# Nanobody mutations against a putative pre-16S rRNA nuclease

The target was a putative pre-16S rRNA nuclease from Portibacter, possibly a single domain of it.

Target sequence: MGRVIGIDYGAKRCGIAATDILKISINPITVIPPDELIPFLSKYLSVEQVDCLAIGWPTHSDGKETYLTEKIKTFLIKFAKLFPEIEISKVDESFSSSEAKSIIFESGTKKKKRRSKELVDQVSAVLIIKRYLDQL

Starting nanobody, numbered sequentially along the chain: QVQLVESGGGLVQVGGSLRLSCVVSGSISDVIFIGWYRQAPGKRREMVADIKWNGRLDYAGSVKGRFTISRDNAKKTSYLQMNNVKPEDTGVYYCRLLDSKLYWGQGTQVTVSS

Predicted structure:
């Protein structure tokens, strides 16, 4: 058995979450810039057993490739080359940011903290993993 | 369900040539890359060559100038032309596709003999 890493990839910030080894609990880990993803994942994977990287995929009604999707594709190709044994799965995240804000509001977190971009990114990464697991 | 089937492996003499094929079956929609990886005995899988969504090609340094990757979209097939093969090219060659998720073929054995 191994963990699932979830990534909410953004142009400036990426939210990262992971499961436990049995895939029962999902916990936020951190928020980092995109250029720090590979160094972070290299370190994480050196000490943790991971089965899959689940990555949020932005869906646009026109289906056009955006600057962000090109950055995500570039990252995934590099990740796949560096860690060829780890599975990769795209997860539709069209609602994950809105759902993340709802969860934070319902949690009783103070209003100022509830609007933190980093907290939204972390909860979004958790929801990406949850959606991946629900599709299994 | 997407499946990748490799063919064309076998025994080849040092300095010889071999052409590998990978046929993709099933529904694909937004291919991020298709490519070839290999695994030598006792080593980890490594990239050999790939074709990206924008048509750009990449090669491992060890095969540049000797191997050529190509794609026939109508046949949903990727090719790896292996020229001037060396003993270190011996291994199992895997087709690899990233679309909605990452897919692997079952592999085809290439053995380079002197």
């Amino acid at each position: 058995m191994g963990r699932v890493i979830g990534i909410d990839y953004g142009a400036k910030r990426c939210g990262i979450a992971a499961t436990d080894i049995l895939k029962i609990s999902i916990n936020p880990i951190t928020v980092i810039p995109p250029d720090e993803l590979i160094p972070f994942l290299s370190k994480y994977l050196s000490v943790e057993q991971v089965d899959c990287l689940a990555i949020g995929w932005p869906t646009h009604s026109d289906g056009k490739e955006t600057y962000l999707t090109e950055k995500i594709k570039t990252f995934l190709i590099k990740f796949a080359k560096l860690f060829p044994e780890i599975e990769i799965s795209k997860v539709d995240e069209s609602f994950s940011s809105s759902e993340a804000k709802s969860i934070i509001f319902e949690s009783g977190t103070k209003k100022k903290k509830r609007r933190s971009k980093e907290l939204v990114d972390q909860v979004s990464a958790v929801l990406i993993i949850k959606r991946y697991l629900d599709q299994l | 369900q997407v499946q990748l089937v490799e063919s064309g492996g076998g025994l080849v003499q040092v300095g010889g040539s071999l052409r590998l094929s990978c046929v993709v079956s099933g529904s694909i929609s937004d291919v991020i890359f298709i490519g070839w990886y290999r695994q030598a005995p006792g080593k980890r899988r490594e990239m050999v060559a790939d074709i990206k969504w924008n048509g750009r090609l990449d090669y491992a340094g060890s095969v540049k100038g000797r191997f050529t990757i190509s794609r026939d979209n109508a046949k949903k097939t990727s090719y790896l032309q292996m020229n001037n093969v060396k003993p270190e090219d011996t291994g199992v060659y895997y087709c690899r596709l990233l679309d909605s998720k990452l897919y692997w073929g079952q592999g085809t054995q290439v053995t380079v003999s002197s």

All structures and binding effects here are model predictions, and experiments might show something different.

## 1. Binder positions 33 and 100

The first mutant had threonine in place of Phe33 and alanine in place of Ser100. Phe33, in CDR1, had rested against target Ile77 and Ala80, while Ser100, in CDR3, shared a backbone hydrogen bond with target Lys90.

By the model's reckoning, this was a far weaker binder than the starting design, which remained the working design. No reliable pose emerged. Losing the ring over a hydrophobic helix surface was a plausible cause, but the two mutations could not be separated.

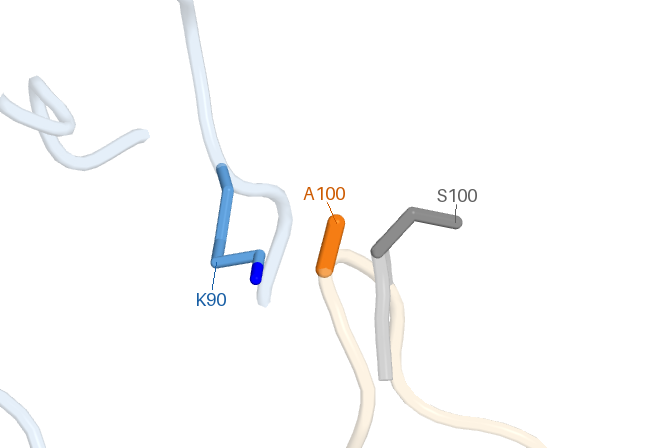
Alanine in place of Ser100 near target Lys90, overlaid on the earlier pose, with the old side chain gray, the new one orange and target residues blue. These views use one predicted model apiece and draw its polar contacts as dashes; some don't hold up in repeat predictions, and the text doesn't count them.

## 2. Binder position 53

Threonine went in place of Trp53 in CDR2. The tryptophan had hydrogen-bonded to target Glu65 and lain across Glu70, Lys73 and Ile77 on the target helix.

In a word, the prediction was worse, and by a wide margin. The model could not place the mutant with confidence. Threonine was probably too small to cover a patch spanning two helical turns.

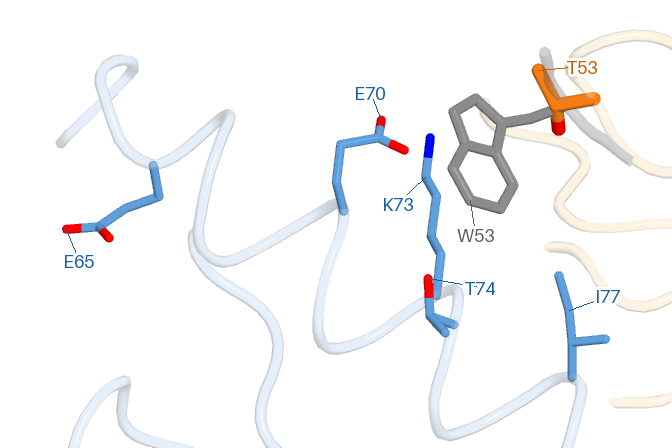
Threonine in place of Trp53, with target Glu65, Glu70, Lys73, Thr74 and Ile77.

## 3. Binder positions 30 and 99

This mutant carried asparagine in place of Asp30 and threonine in place of Asp99. Asp30, in CDR1, had formed salt bridges with target Lys73 and Lys90. Asp99, in CDR3, had hydrogen-bonded to Lys90 through its backbone.

The model estimated that the pair sharply diminished binding. Both new residues only grazed Lys90, and binder Lys101 lost contact with target Ser89. Removing two negative charges beside the target's lysines likely hurt, though each one's share was unknown.

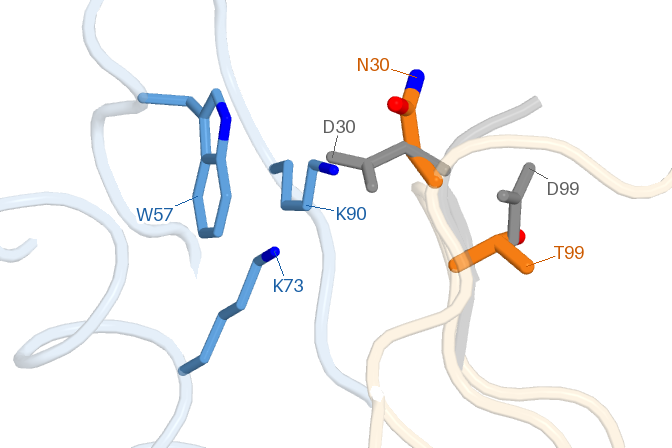
Asparagine in place of Asp30 and threonine in place of Asp99, with target Trp57, Lys73 and Lys90.

## 4. Binder positions 96 and 99

Glutamate went in place of both Arg96 and Asp99 in CDR3. Arg96 had leaned on target Ala80 and hydrogen-bonded to the backbone of Ala80 and Pro84. Asp99 had its backbone bond to target Lys90.

The mutant was predicted to be a much weaker binder than the working design. Glu96 found a salt bridge with target Lys81, but Glu99 made no lasting contact, and binder Leu102 no longer packed against target Ile88. Glutamate cannot donate hydrogen bonds to backbone carbonyls as arginine does, and the new ion pair apparently did not offset the combined losses.

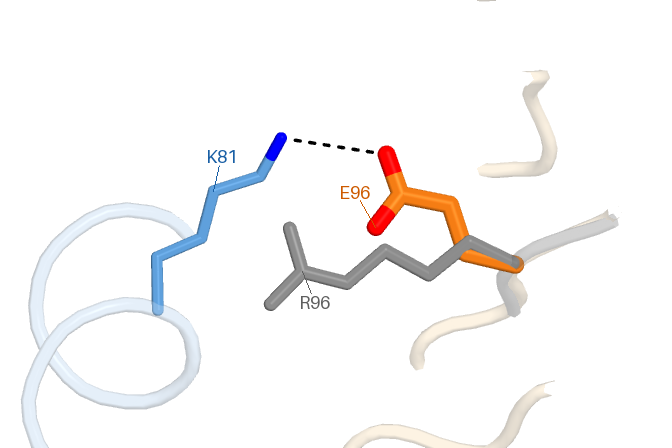
Glutamate in place of Arg96 near target Lys81, with the old binder overlaid on the new pose.

## 5. Binder position 100

Glycine went in place of Ser100, whose contact had been a backbone-to-backbone hydrogen bond with target Lys90.

The one-word summary of the prediction was worse. Gly100 kept that bond, but both neighbors let go: Asp99 of target Lys90, and Lys101 of target Ser89. Glycine's flexibility may have loosened CDR3 where it ran along the target strand.

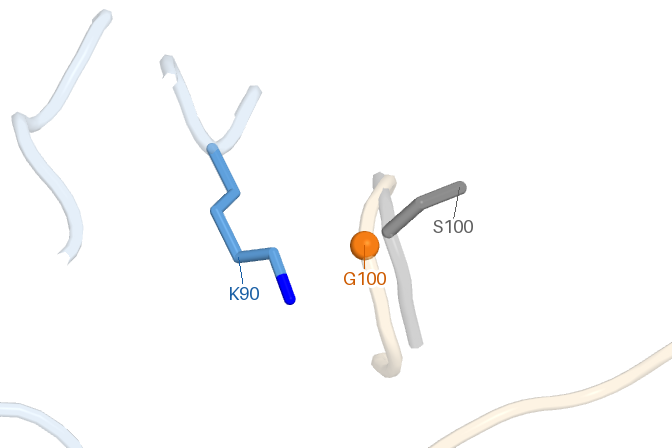
Glycine in place of Ser100, beside target Lys90.

## 6. Binder positions 53 and 100

This mutant had phenylalanine in place of Trp53 and asparagine in place of Ser100. Trp53 had covered target Glu70, Lys73 and Ile77 and bonded to Glu65, while Ser100 had paired with the backbone of target Lys90.

The model estimated that these mutations boosted binding, and the mutant became the working design. Phe53 covered the same three helix residues without the Glu65 bond, and Asn100 kept the backbone pairing. An aromatic ring thus seemed sufficient at 53. The contacts did not explain the gain, and neither mutation could be credited alone.

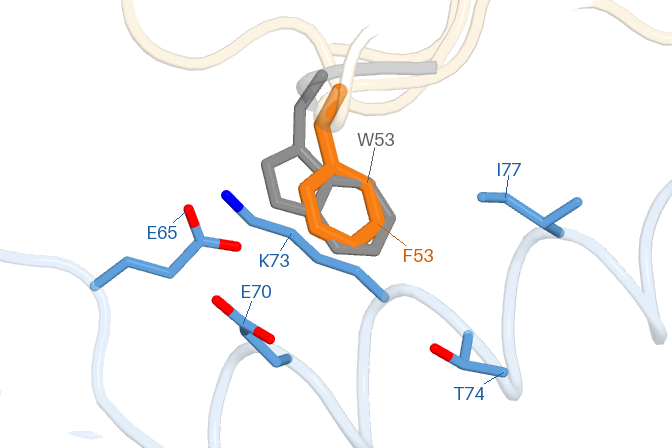
Phenylalanine in place of Trp53, with target Glu65, Glu70, Lys73, Thr74 and Ile77.

## 7. Binder positions 30 and 101

Glycine went in place of Asp30, and glutamate in place of Lys101. Asp30 had bridged target Lys73 and Lys90, and Lys101 had rested on target Ser89.

By the model's reckoning, this mutant bound far more weakly than the working design. Gly30 held no steady contact, and binder Ile32 lost its packing against Lys90. Glu101 still touched Ser89, while Asn100 gained packing and a hydrogen bond with Lys90. The missing salt bridges were the likelier cause, although the charge reversal at 101 could have contributed.

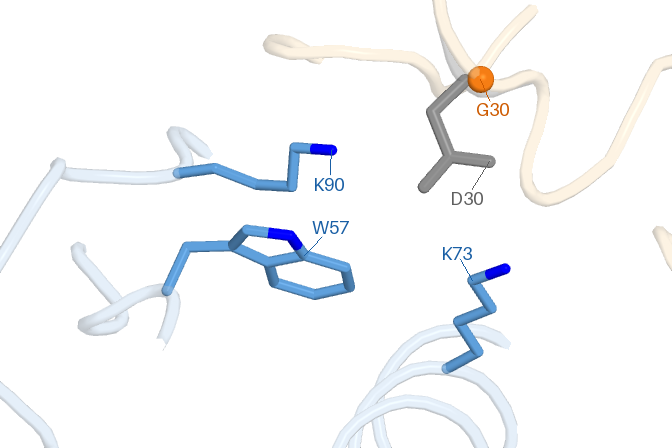
Glycine in place of Asp30, with target Trp57, Lys73 and Lys90.

## 8. Binder position 102

Threonine went in place of Leu102 in CDR3. The leucine had packed against target Ile88 and shared a backbone hydrogen bond with it.

Put in a word, the prediction was better, and this became the working design. Thr102 kept the backbone bond, added another hydrogen bond to the Ile88 backbone, and packed against target Glu87. Binder Arg96 lost its contacts with target Pro84. A smaller side chain may have fitted the strand edge more comfortably, with the hydroxyl possibly helping.

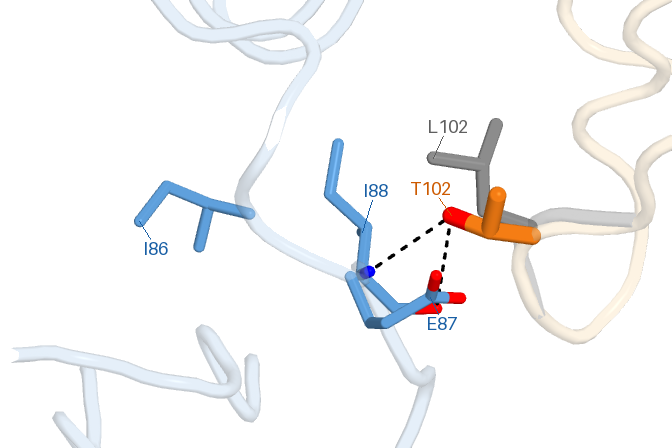
Threonine in place of Leu102, with target Ile86, Glu87 and Ile88.

## 9. Binder positions 52 and 53

This mutant had leucine in place of Lys52 and methionine in place of Phe53, both in CDR2. Lys52 had touched target Ile77, and Phe53 had covered target Glu70, Lys73 and Ile77.

The model estimated that the pair diminished binding. Leu52 still reached Ile77, but Met53 made no persistent contact, and binder Leu98 came away from target Leu76. A flexible methionine was probably a poor substitute for a flat ring, though its effect was not isolated.

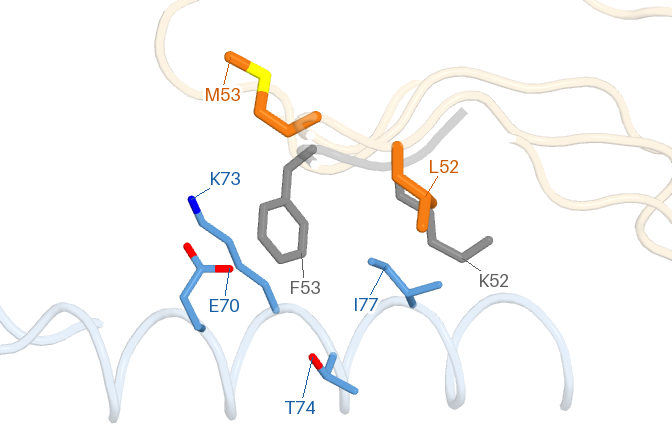
Leucine in place of Lys52 and methionine in place of Phe53, with target Glu70, Lys73, Thr74 and Ile77.

## 10. Binder position 102

Proline went in place of Thr102, which had packed against target Glu87 and hydrogen-bonded twice to the backbone of target Ile88.

The model rated this a far weaker binder than the working design and found no dependable pose. Proline lacks a backbone NH and restricts the chain's shape, so it probably broke the pairing with the target strand.

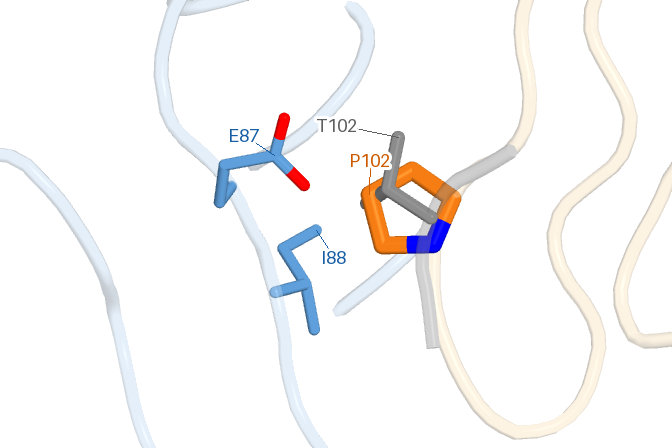
Proline in place of Thr102, with target Glu87 and Ile88.

## 11. Binder positions 52 and 102

This mutant carried aspartate in place of Lys52 and alanine in place of Thr102. Lys52 had touched target Ile77, and Thr102 had engaged target Glu87 and Ile88.

The prediction, in a word, was neutral, so the working design was kept. Asp52 still touched Ile77. Ala102 retained only the backbone bond to Ile88, and the binder's framework Trp104 gained contact with target Pro84. Either both mutations were mild or their effects cancelled.

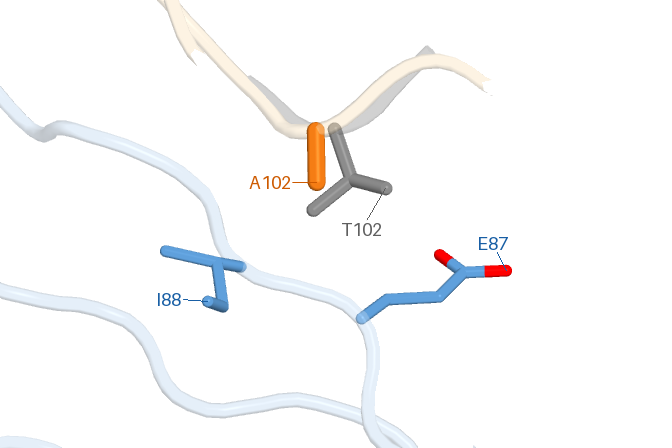
Alanine in place of Thr102, with target Glu87 and Ile88.

## 12. Binder position 53

Leucine went in place of Phe53, the ring lying over target Glu70, Lys73 and Ile77.

The model estimated that this greatly diminished binding, and it could not settle on a pose. Hydrophobicity alone seemed insufficient. With threonine and methionine also faring poorly here, the helix patch appeared to need a broad aromatic face.

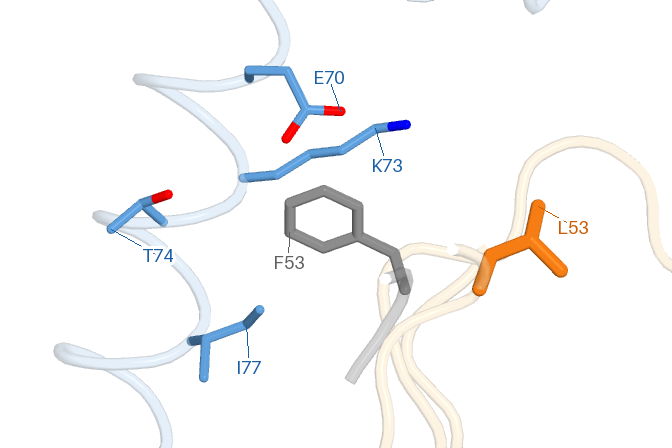
Leucine in place of Phe53, with target Glu70, Lys73, Thr74 and Ile77.

## 13. Binder positions 32 and 99

Methionine went in place of Ile32, and glutamine in place of Asp99. Ile32, in CDR1, had nestled among target Trp57, Lys73, Ile77 and Lys90, while Asp99 had its backbone bond to Lys90.

By the model's reckoning, the mutant was a much weaker binder than the working design. It adopted a different pose in which neither new residue held onto the target. Losing isoleucine's compact fit, aspartate's charge, or both may have dislodged it.

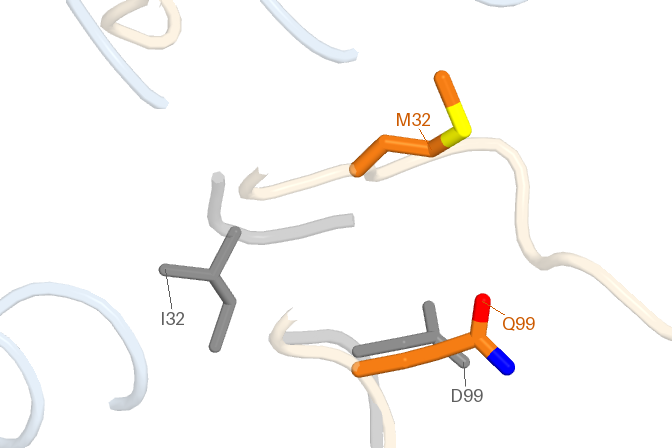
Methionine in place of Ile32 and glutamine in place of Asp99, with the old binder overlaid on the new pose and no target residue near enough to draw.

## 14. Binder position 98

Tryptophan went in place of Leu98, a CDR3 residue that had packed against Leu76 on the target helix and Ile88 on the target strand.

The predicted result was far worse, with no trustworthy pose. The indole was probably too bulky for the space between helix and strand.

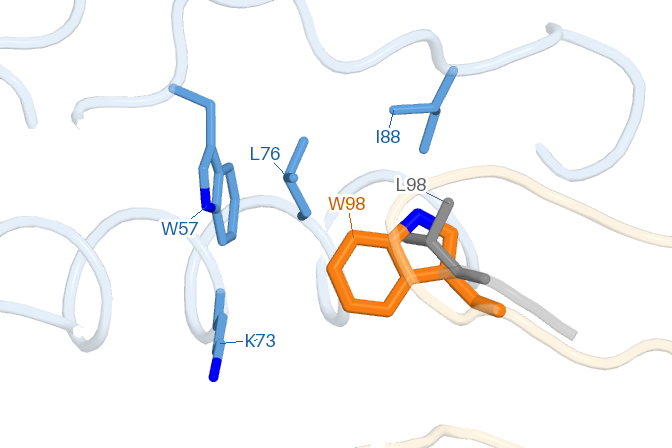
Tryptophan in place of Leu98, with target Trp57, Lys73, Leu76 and Ile88.

## 15. Binder position 102

Alanine went in place of Thr102, this time alone. The threonine had touched target Glu87 and made two hydrogen bonds to the backbone of target Ile88.

The model estimated that binding was essentially unchanged, and threonine stayed. Ala102 kept just the backbone-to-backbone bond, while binder Arg96 and Trp104 regained contacts with target Pro84. Threonine's extra contacts therefore looked dispensable, with small size and an intact backbone bond mattering more. This also suggested that aspartate at 52 had been roughly neutral in mutant 11.

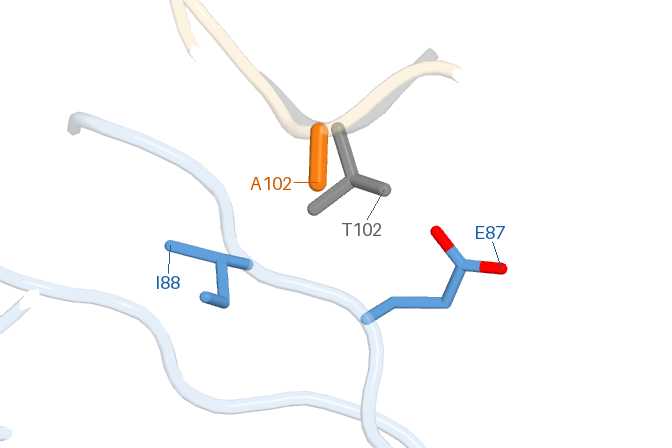
Alanine in place of Thr102 as a single mutation, with target Glu87 and Ile88.

## The final design and what the target favored

The best design was mutant 8, with phenylalanine in place of Trp53, asparagine in place of Ser100 and threonine in place of Leu102. It had a confidently modelled interface and was predicted to bind far better than the start.

Final sequence: QVQLVESGGGLVQVGGSLRLSCVVSGSISDVIFIGWYRQAPGKRREMVADIKFNGRLDYAGSVKGRFTISRDNAKKTSYLQMNNVKPEDTGVYYCRLLDNKTYWGQGTQVTVSS

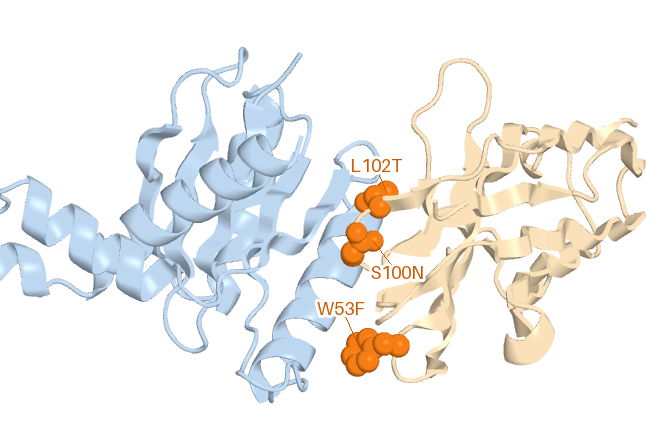
The final complex, with the target pale blue, the binder pale orange and the side chains that differ from the start as orange spheres.

Along the target helix, the predictions favored an aromatic residue at binder position 53 over Glu70, Lys73 and Ile77. Between helix and strand, they favored leucine at 98 over the bulkier tryptophan. Along the target strand from Glu87 to Lys90, they favored intact CDR3 backbone pairing, with asparagine or serine at 100 and a small residue, threonine or alanine, at 102.

They also supported keeping the binder's hydrophobic Ile32 and Phe33 against the helix, acidic Asp30 and Asp99 near target Lys90, and Arg96 against the target backbone, although these were only changed in pairs. Binder Tyr37 on target Pro84, and Met47 and Asp58 at target Lys81, went untested. Position 52 appeared tolerant. The changes the predictions most clearly disfavored were a non-aromatic residue at 53, tryptophan at 98, glycine at 100 and proline at 102.